The target is the UPF0102 protein Trad_0029 from Trueperaceae.

Target sequence: MRHWAEEVAKAHLQRLGYRVVAENYRVRGAEIDLIAEAEGVLVIVEVKQRRRDRFGTPAEQLTPQKLRRLQQAALLYLAERYGRDDLPLRFDAVLVSGSRERYRLEHLQRIL

Starting nanobody, numbered sequentially along the chain: EVQLVESGGGLVQAGGSLRLSCVASGIDLELHIMAWYRQPPGNERDWVATIFYDVALPADSVKGRFTVSRDNAKNTLYLQMNSLEPEDTATYYCWDRNNQIWGQGTLVTVSS

In silico complex, binder last:
């Protein structure tokens, strides 16, 4: 279930010292799974559940269109919550496989 | 090498309009997060507007009066400024967020 994957991703980010400031932020047909702050950087996090033994299938990759939508949603978030656009942005993916009881997590930083 | 060249600044009376241009070279402007900033005399640079694909975001201070746009065929970013006020007097810069490159600036003076 995707929501448990977001829970474990959130816990992972918090363990790294990130401050999660938004979950499931939706705007203009796009949704950001998690938004966190890490030392002056706003981290936009997409959580993906693995459907096969390896990541990298077209369905599991962030397409150019999806990345564009995530960037646009991040800009809207900056404008709405901070009234600025110069806060550094970082786009990460957290890939989760297995089950709630026995999962594997891979955190890919700076996917843009 | 990336270069951004602003033009269109000048002297205008309060209530007037002006359109600024920023011609980009060394990048495909369509693919970048582009912004306008301004620096009033003796002050820090302030965010004015950002554009990325079909999302255009003005700062609250200029919302309803300024419009950011672009012409991809001319690789040019625009700022349409309407209902100008003396407080809009500043040097206006275009900014390529992806490369963190600034243009040289164009001076806008709004007289009462």
């Amino acid at each position: 279930m995707r929501h448990w994957a977001e829970e474990v991703a959130k816990a992972h980010l918090q363990r790294l010292g990130y401050r999660v400031v938004a979950e499931n932020y939706r705007v203009r047909g796009a949704e950001i799974d998690l938004i966190a702050e890490a030392e002056g950087v706003l981290v936009i996090v997409e959580v993906k559940q693995r459907r096969r033994d390896r990541f990298g299938t077209p369905a599991e990759q962030l397409t150019p269109q999806k990345l564009r939508r995530l960037q646009q949603a991040a800009l809207l978030y900056l404008a709405e919550r901070y009234g600025r656009d110069d806060l550094p942005l970082r786009f990460d993916a957290v890939l989760v496989s297995g089950s709630r009881e026995r999962y594997r997590l891979e955190h890919l930083q700076r996917i843009l | 090498e990336v270069q951004l060249v602003e033009s269109g600044g000048g002297l205008v009376q309060a209530g007037g309009s002006l359109r600024l241009s920023c011609v980009a070279s060394g990048i495909d402007l369509e693919l970048h997060i582009m912004a306008w900033y301004r620096q009033p005399p003796g002050n820090e640079r302030d965010w004015v507007a950002t554009i990325f694909y079909d999302v255009a975001l003005p700062a609250d201070s200029v919302k309803g009066r300024f419009t950011v746009s672009r012409d991809n065929a001319k690789n040019t970013l625009y700022l349409q400024m309407n209902s100008l006020e003396p407080e809009d007097t500043a040097t206006y810069y275009c900014w390529d967020r992806n490369n963190q490159i600034w243009g040289q600036g164009t001076l806008v003076t709004v007289s009462s």

All structures and outcomes described here come from computation, and none from experiment.

## Position 57

The binder's Leu57, in CDR2, rests against the target's helical residues Leu75 and Leu76. Does Leu57Tyr weaken binding?

Yes, it is predicted to. The variant cannot be placed reliably on the target, perhaps because a larger, polar-tipped ring fits poorly against these leucines. The starting design remains the template, the best design so far, on which each variant is built.

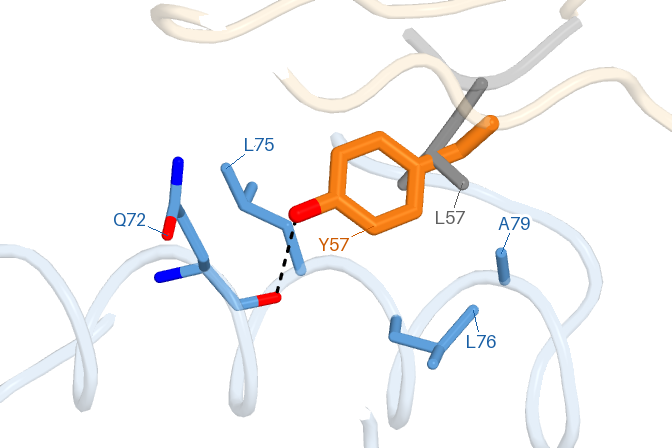
Leu57Tyr near the target's Gln72, Leu75, Leu76 and Ala79, with the old side chain gray, the new one orange and target residues blue. In every panel, a dashed line is a polar contact in that particular model; some don't hold up in repeat predictions, and the text doesn't count them.

## Position 56

Next door in CDR2, Ala56 has no lasting contact with the target. Can you say whether Ala56Leu raises binding?

It does, in the prediction, and Leu56 joins the template. The leucine makes no regular contact either, so the contacts do not explain the gain. It may help shape the binder's own loop.

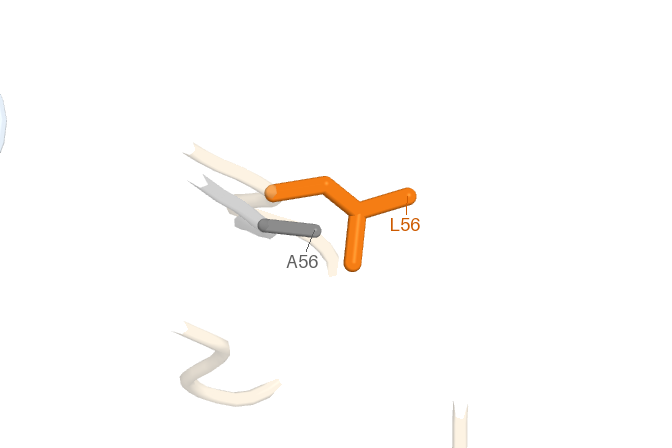
Ala56Leu, with no target residue close enough to draw.

## Positions 29, 31 and 53

The binder's Tyr53, in CDR2, lies against the target's helical Arg68, while Leu29 and Leu31 in CDR1 hold no steady contacts. Do Leu29Val, Leu31Ile and Tyr53Phe together damage the interface?

Yes, predicted binding suffers badly, and the template is unchanged. No dependable complex emerges. Each mutation looks conservative, and this variant alone cannot tell us which matters.

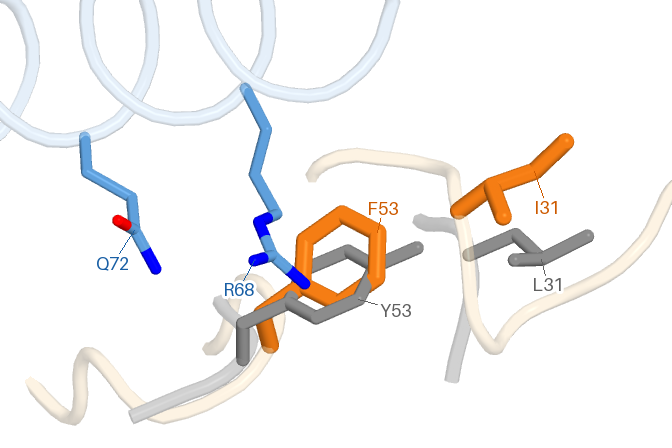
Tyr53Phe and Leu31Ile, shown with the target's Arg68 and Gln72.

## Position 97

Arg97, in the binder's CDR3, hydrogen-bonds to the backbone of the target's loop residues Asp85 and Leu87 and leans on Asp86 and Leu89. Relative to the template, would Arg97Lys raise or lower binding?

It is expected to lower it, so arginine stays. Lysine keeps the hydrogen bonds but loses the packing, and the binder's Phe52 loses its backbone hydrogen bond to the target's Gln72. Arginine's broad, flat tip probably fills this site better than a small amine.

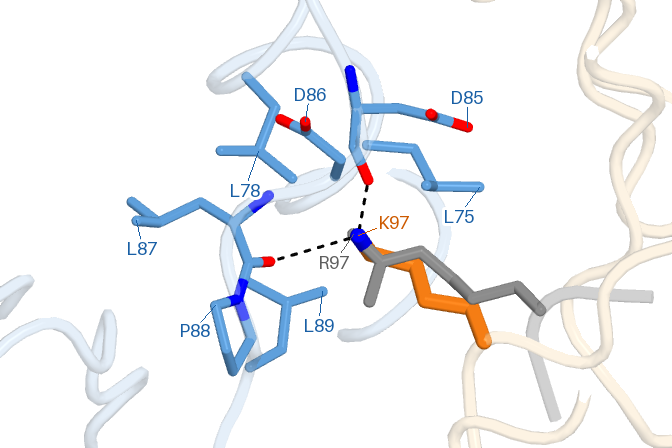
Arg97Lys among the target's Leu75, Leu78 and Asp85 through Leu89.

## Position 29

The binder's Leu29 has no regular partner on the target. Is it true or false that Leu29Val alone strengthens binding?

False; predicted binding is essentially unchanged, and the template keeps leucine. Valine also stays out of the interface, so this mutation by itself does not account for the triple variant's loss.

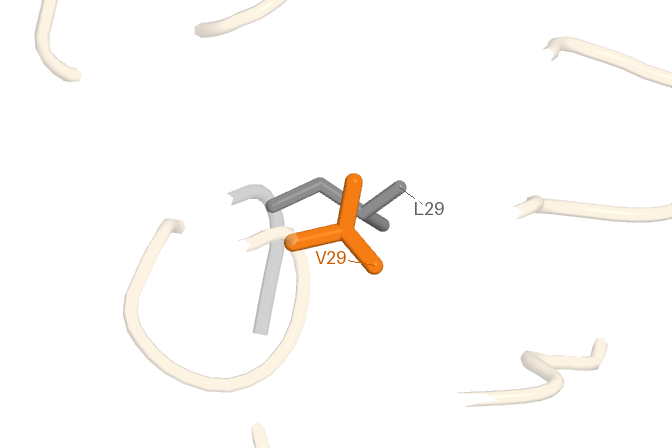
Leu29Val, with no target residue near enough to appear.

## Position 53

Tyr53Phe removes just the hydroxyl from the binder ring that meets the target's Arg68. Does it weaken binding on its own?

Yes, the predicted drop is large, and Tyr53 stays. The variant finds no convincing position on the target. This mutation could account for the triple variant's loss, though the contacts do not show why, since they include no hydrogen bond from the hydroxyl.

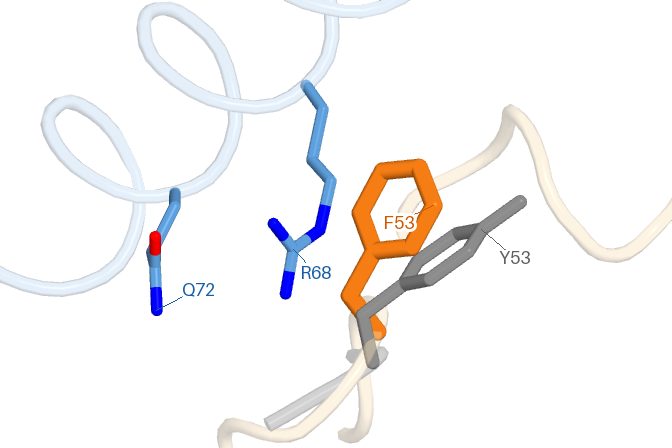
Tyr53Phe beside the target's Arg68 and Gln72.

## Position 52

Phe52, in CDR2, lies across the target's Arg68, Gln71, Gln72 and Leu75 and makes a backbone hydrogen bond to Gln72. Would you say Phe52Leu raises binding?

It doesn't; it lowers predicted binding sharply, and Phe52 is retained. The modelled complex becomes uncertain. Leucine is hydrophobic too, but probably cannot span successive turns of the helix as a flat ring does.

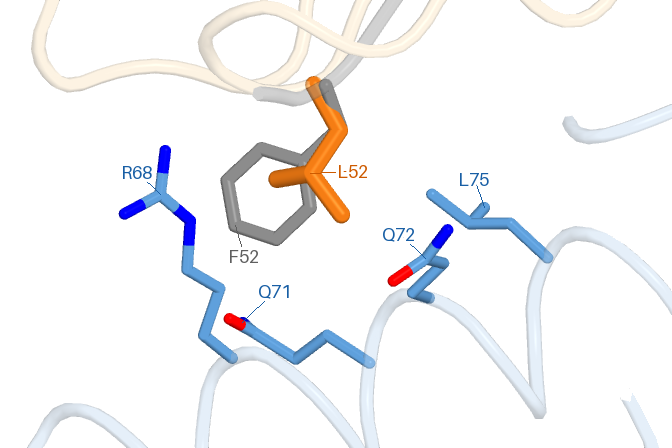
Phe52Leu against the target's Arg68, Gln71, Gln72 and Leu75.

## Positions 28, 55 and 100

The binder's Val55, in CDR2, touches the target's Gln72 and Leu76. Asp28 in CDR1 and Gln100 in CDR3 make no persistent contact. Do Asp28Asn, Val55Leu and Gln100Arg together harm the interface?

No, they are predicted to benefit binding, and all three enter the template. Leu55 keeps valine's partners and also reaches the target's Leu75, while Asn28 and Arg100 show no steady contact. Fuller hydrophobic cover of the helix is a plausible reason, but no mutation can be credited separately.

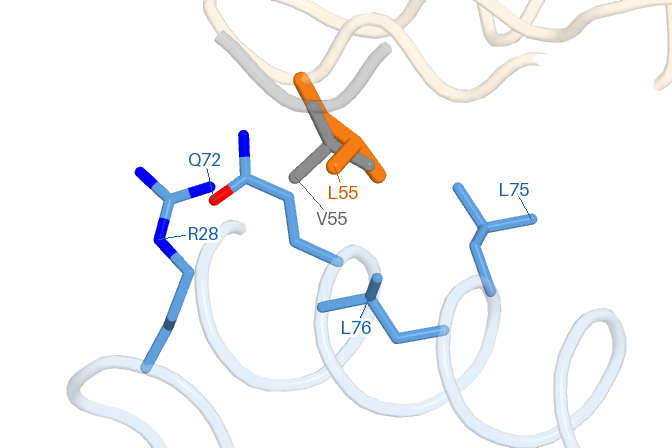
Val55Leu with the target's Arg28, Gln72, Leu75 and Leu76.

## Positions 53, 55 and 97

The binder's Tyr53 meets the target's Arg68, Leu55 covers Gln72, Leu75 and Leu76, and Arg97 bonds to the loop backbone. Would Tyr53Lys, Leu55Asp and Arg97Tyr together raise or lower binding?

They are predicted to lower it greatly, so the template stands. No reliable arrangement is found. Lysine beside an arginine, a carboxylate against leucines and the loss of Arg97's hydrogen bonds could each contribute.

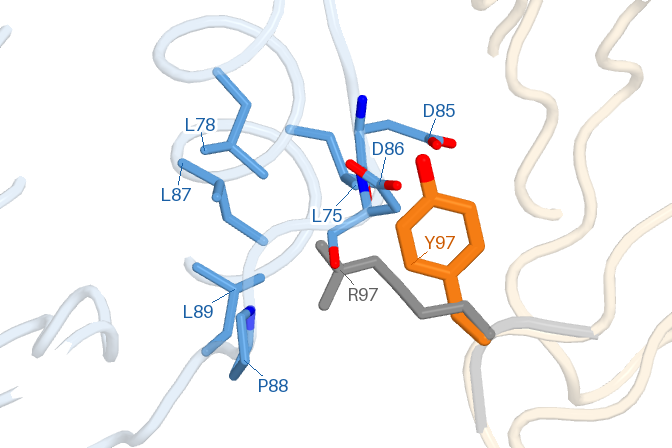
Arg97Tyr, overlaid on the template's pose, with the target's Leu75, Leu78 and Asp85 through Leu89.

## Position 53 on the current template

Tyr53 still rests on the target's Arg68, but the binder now carries Asn28, Leu55 and Arg100. Is it true or false that Tyr53Phe strengthens binding here?

False; computed binding is about the same, and the template keeps tyrosine. Phe53 preserves the contact with Arg68. The same mutation was very costly earlier, so the hydroxyl's importance seems to depend on the rest of the binder. Perhaps the improved template has more margin for small changes.

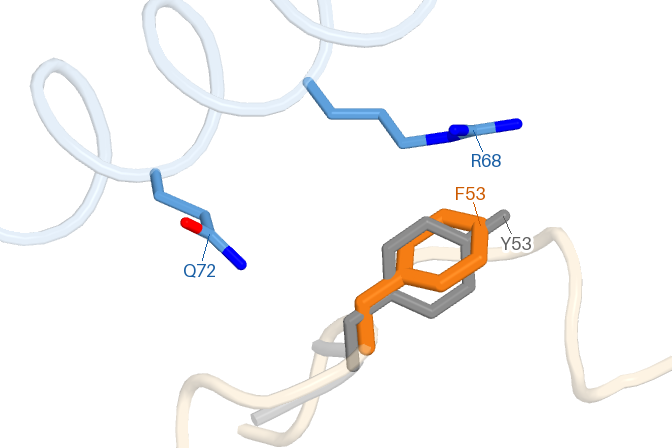
Tyr53Phe on the current template, near the target's Arg68 and Gln72.

## Another combination at 53, 55 and 97

The binder's Tyr53 and Leu55 sit on the target helix, and Arg97 engages the backbone of Asp85 and Leu87. Do Tyr53Trp, Leu55Thr and Arg97Tyr weaken binding?

Yes, severely in the prediction, and none is kept. The binder has no well-defined placement. Arg97Tyr is shared with the earlier combination and is a natural suspect, but a bulkier ring at 53 or a shorter, more polar residue at 55 may also hurt.

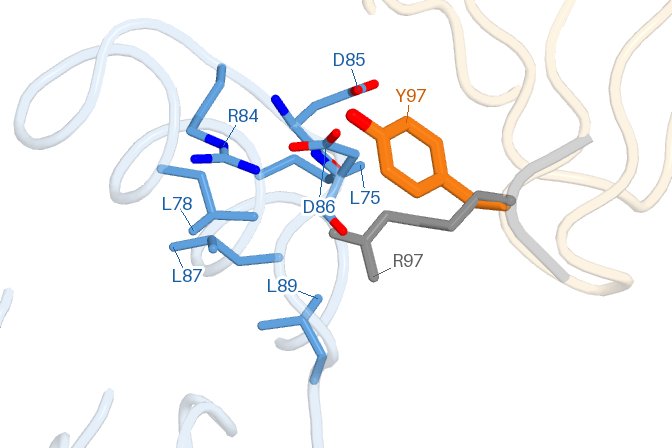
Arg97Tyr, superimposed on the template's pose, with the target's Leu75, Leu78, Arg84 through Leu87, and Leu89.

## Charge at position 97

Besides bonding to the target's Asp85 and Leu87 backbone, the binder's Arg97 lies against Leu89 on a strand. Can you say whether Arg97Glu raises binding?

It doesn't; predicted binding falls steeply, and the template stays. No trustworthy complex forms. Glutamate cannot donate hydrogen bonds to backbone carbonyls, and its charge is probably unwelcome near the target's Asp85 and Asp86.

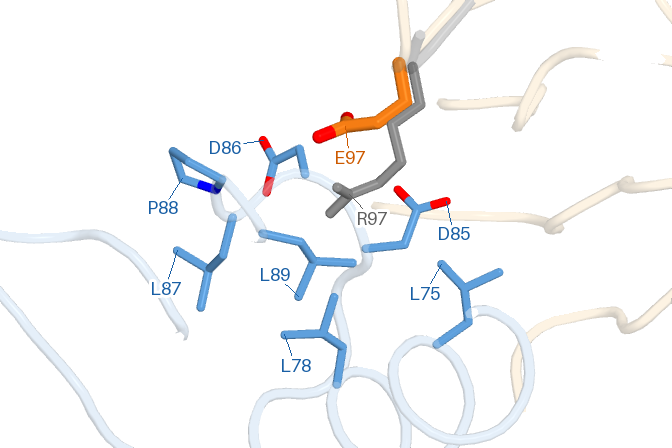
Arg97Glu, laid onto the template's pose, with the target's Leu75, Leu78 and Asp85 through Leu89.

## Positions 50, 53 and 55

Thr50, in the binder's CDR2, hydrogen-bonds to the target's Asp85, while Tyr53 and Leu55 contact the helix. Do Thr50Phe, Tyr53Gln and Leu55Phe damage the interface?

Yes, modelled binding suffers greatly, and the template is unchanged. The variant's position is unresolved. Phe50 cannot supply threonine's hydrogen bond, Gln53 gives up a ring and Phe55 adds bulk, but their effects cannot be separated.

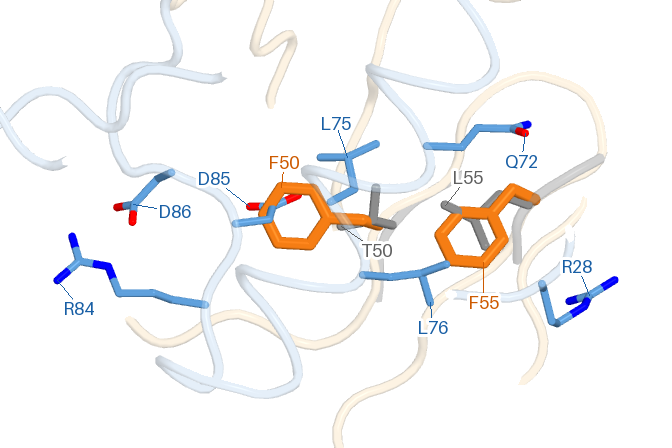
Leu55Phe and Thr50Phe, overlaid on the template's pose, with the target's Arg28, Gln72, Leu75, Leu76 and Arg84 through Asp86.

## Position 50

Tyrosine carries a hydroxyl, as does the binder's Thr50, which bonds to the target's Asp85. Would Thr50Tyr raise or lower binding?

It is expected to lower it by a wide margin, so threonine remains. There is no credible placement to inspect. Tyrosine holds its hydroxyl much farther from the backbone, and its ring probably crowds a site suited to a small residue.

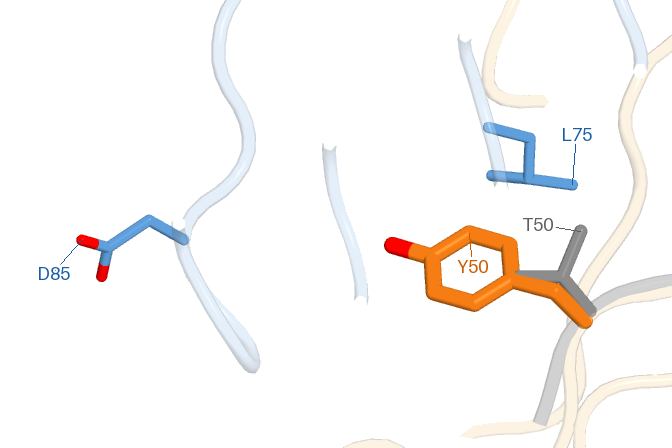
Thr50Tyr near the target's Leu75 and Asp85.

## Positions 33, 53 and 55

Ile33, in the binder's CDR1, touches the target's Leu75, as does Leu55, and Tyr53 lies on Arg68. Is it true or false that Ile33Leu, Tyr53Glu and Leu55Gly strengthen binding?

False; predicted binding gets much weaker, and the template stands. The complex is poorly defined. Glutamate might pair with Arg68, but any such gain could be outweighed by losing the ring, removing the side chain at 55 or reshaping position 33.

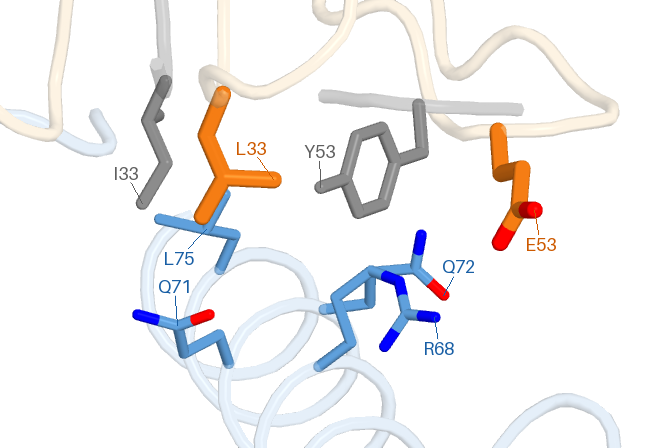
Ile33Leu and Tyr53Glu with the target's Arg68, Gln71, Gln72 and Leu75.

## Position 33

Ile33Pro puts a compact ring where the binder's isoleucine meets the target's Leu75. Does it weaken binding?

No, it strengthens predicted binding, and Pro33 joins the template. Proline keeps the Leu75 contact. Elsewhere, the binder's Thr50 now nestles against the target's Asp85, while Leu57 loses touch with the target's Ala79. Proline may stiffen the end of CDR1 or let the surfaces settle together differently.

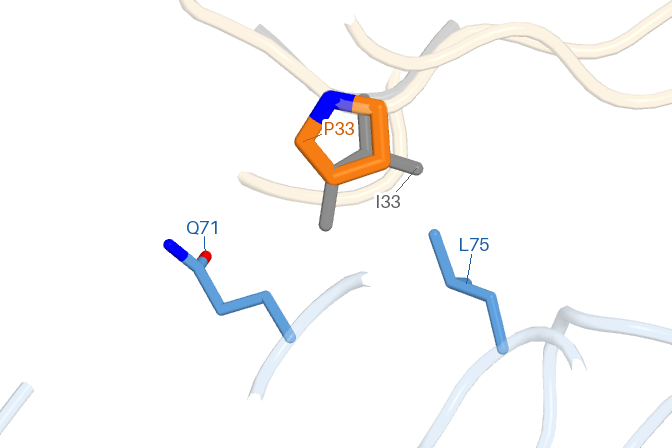
Ile33Pro beside the target's Gln71 and Leu75.

## A nonpolar residue at 97

The binder's Arg97 combines hydrogen bonds to the target's Asp85 and Leu87 backbone with packing against Leu89. Would you say Arg97Leu raises binding?

It doesn't; the prediction is far weaker, and arginine stays. The variant cannot be positioned with confidence. Leucine might suit Leu89, but it is shorter and has no side-chain donor, which suggests that hydrophobic contact alone is not enough here.

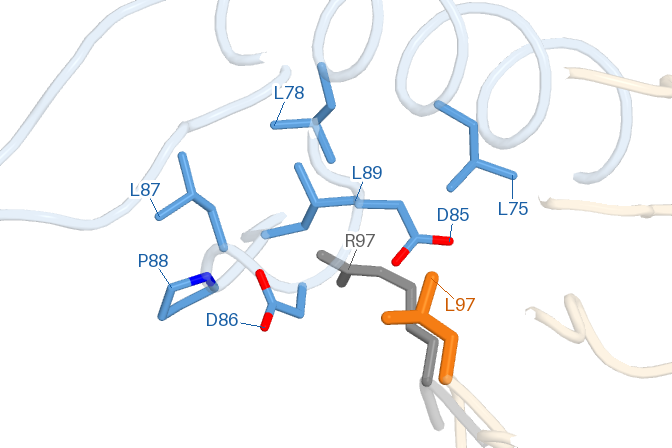
Arg97Leu among the target's Leu75, Leu78 and Asp85 through Leu89.

## Position 99

Asn99, in the binder's CDR3, has no consistent contact with the target. Does Asn99Thr damage the interface?

No, predicted binding holds, and the template keeps asparagine. Thr99 stays clear of the target too. Elsewhere, the binder's Asp54 forms a salt bridge with the target's Arg28, Leu55 touches that arginine, and Leu57 regains Ala79. These added contacts bring no evident gain.

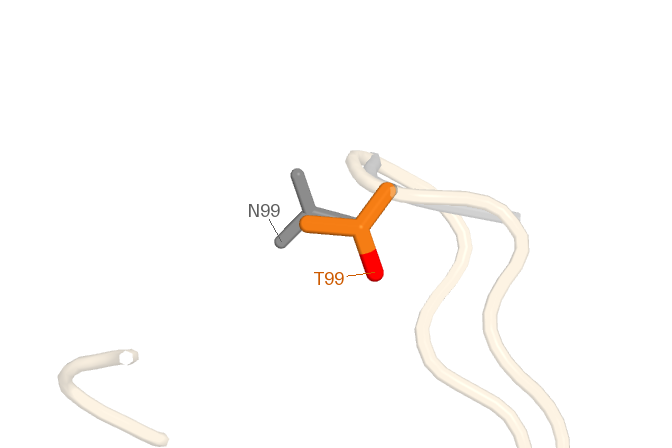
Asn99Thr, with no target residue within drawing range.

## What this target wants

The best design carries Asp28Asn, Ile33Pro, Val55Leu, Ala56Leu and Gln100Arg. It is predicted to bind far better than the starting nanobody, with a confidently modelled interface.

Its sequence: EVQLVESGGGLVQAGGSLRLSCVASGINLELHPMAWYRQPPGNERDWVATIFYDLLLPADSVKGRFTVSRDNAKNTLYLQMNSLEPEDTATYYCWDRNNRIWGQGTLVTVSS

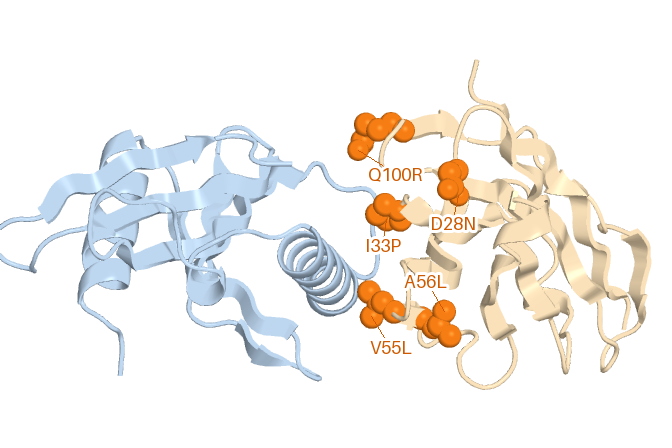
The whole final complex, with the target pale blue, the binder pale orange and side chains that differ from the start as orange spheres.

On the target helix, the predictions favor close nonpolar cover of Leu75 and Leu76, supplied by the binder's Pro33, Phe52, Leu55 and Leu57. They favor an aromatic ring at 52 and another at 53 against the target's Arg68, where tyrosine is safer than phenylalanine. The binder's Asp54 adds a salt bridge to Arg69 and a hydrogen bond to Gln72. Leucine is also favored at 56, despite making no steady contact.

At the target loop around Asp85, the predictions favor hydrogen-bond donors of the right reach: a small hydroxyl at binder position 50 and arginine at 97. The framework's Tyr37 bonds to Asp85 and the loop backbone, and Trp47 covers Ala79 and Gly83 through Asp85. Trp95 rests against Asp86, and in the final complex Arg100 bonds to that residue's backbone. Tyr37, Trp47, Asp54 and Trp95 were never varied, so their importance is inferred from contacts alone.

The predictions argue against tyrosine at 50 or 57, leucine at 52, and replacing Arg97, even with lysine. Polar residues or glycine at 55 also look risky, although they were tried only alongside other mutations.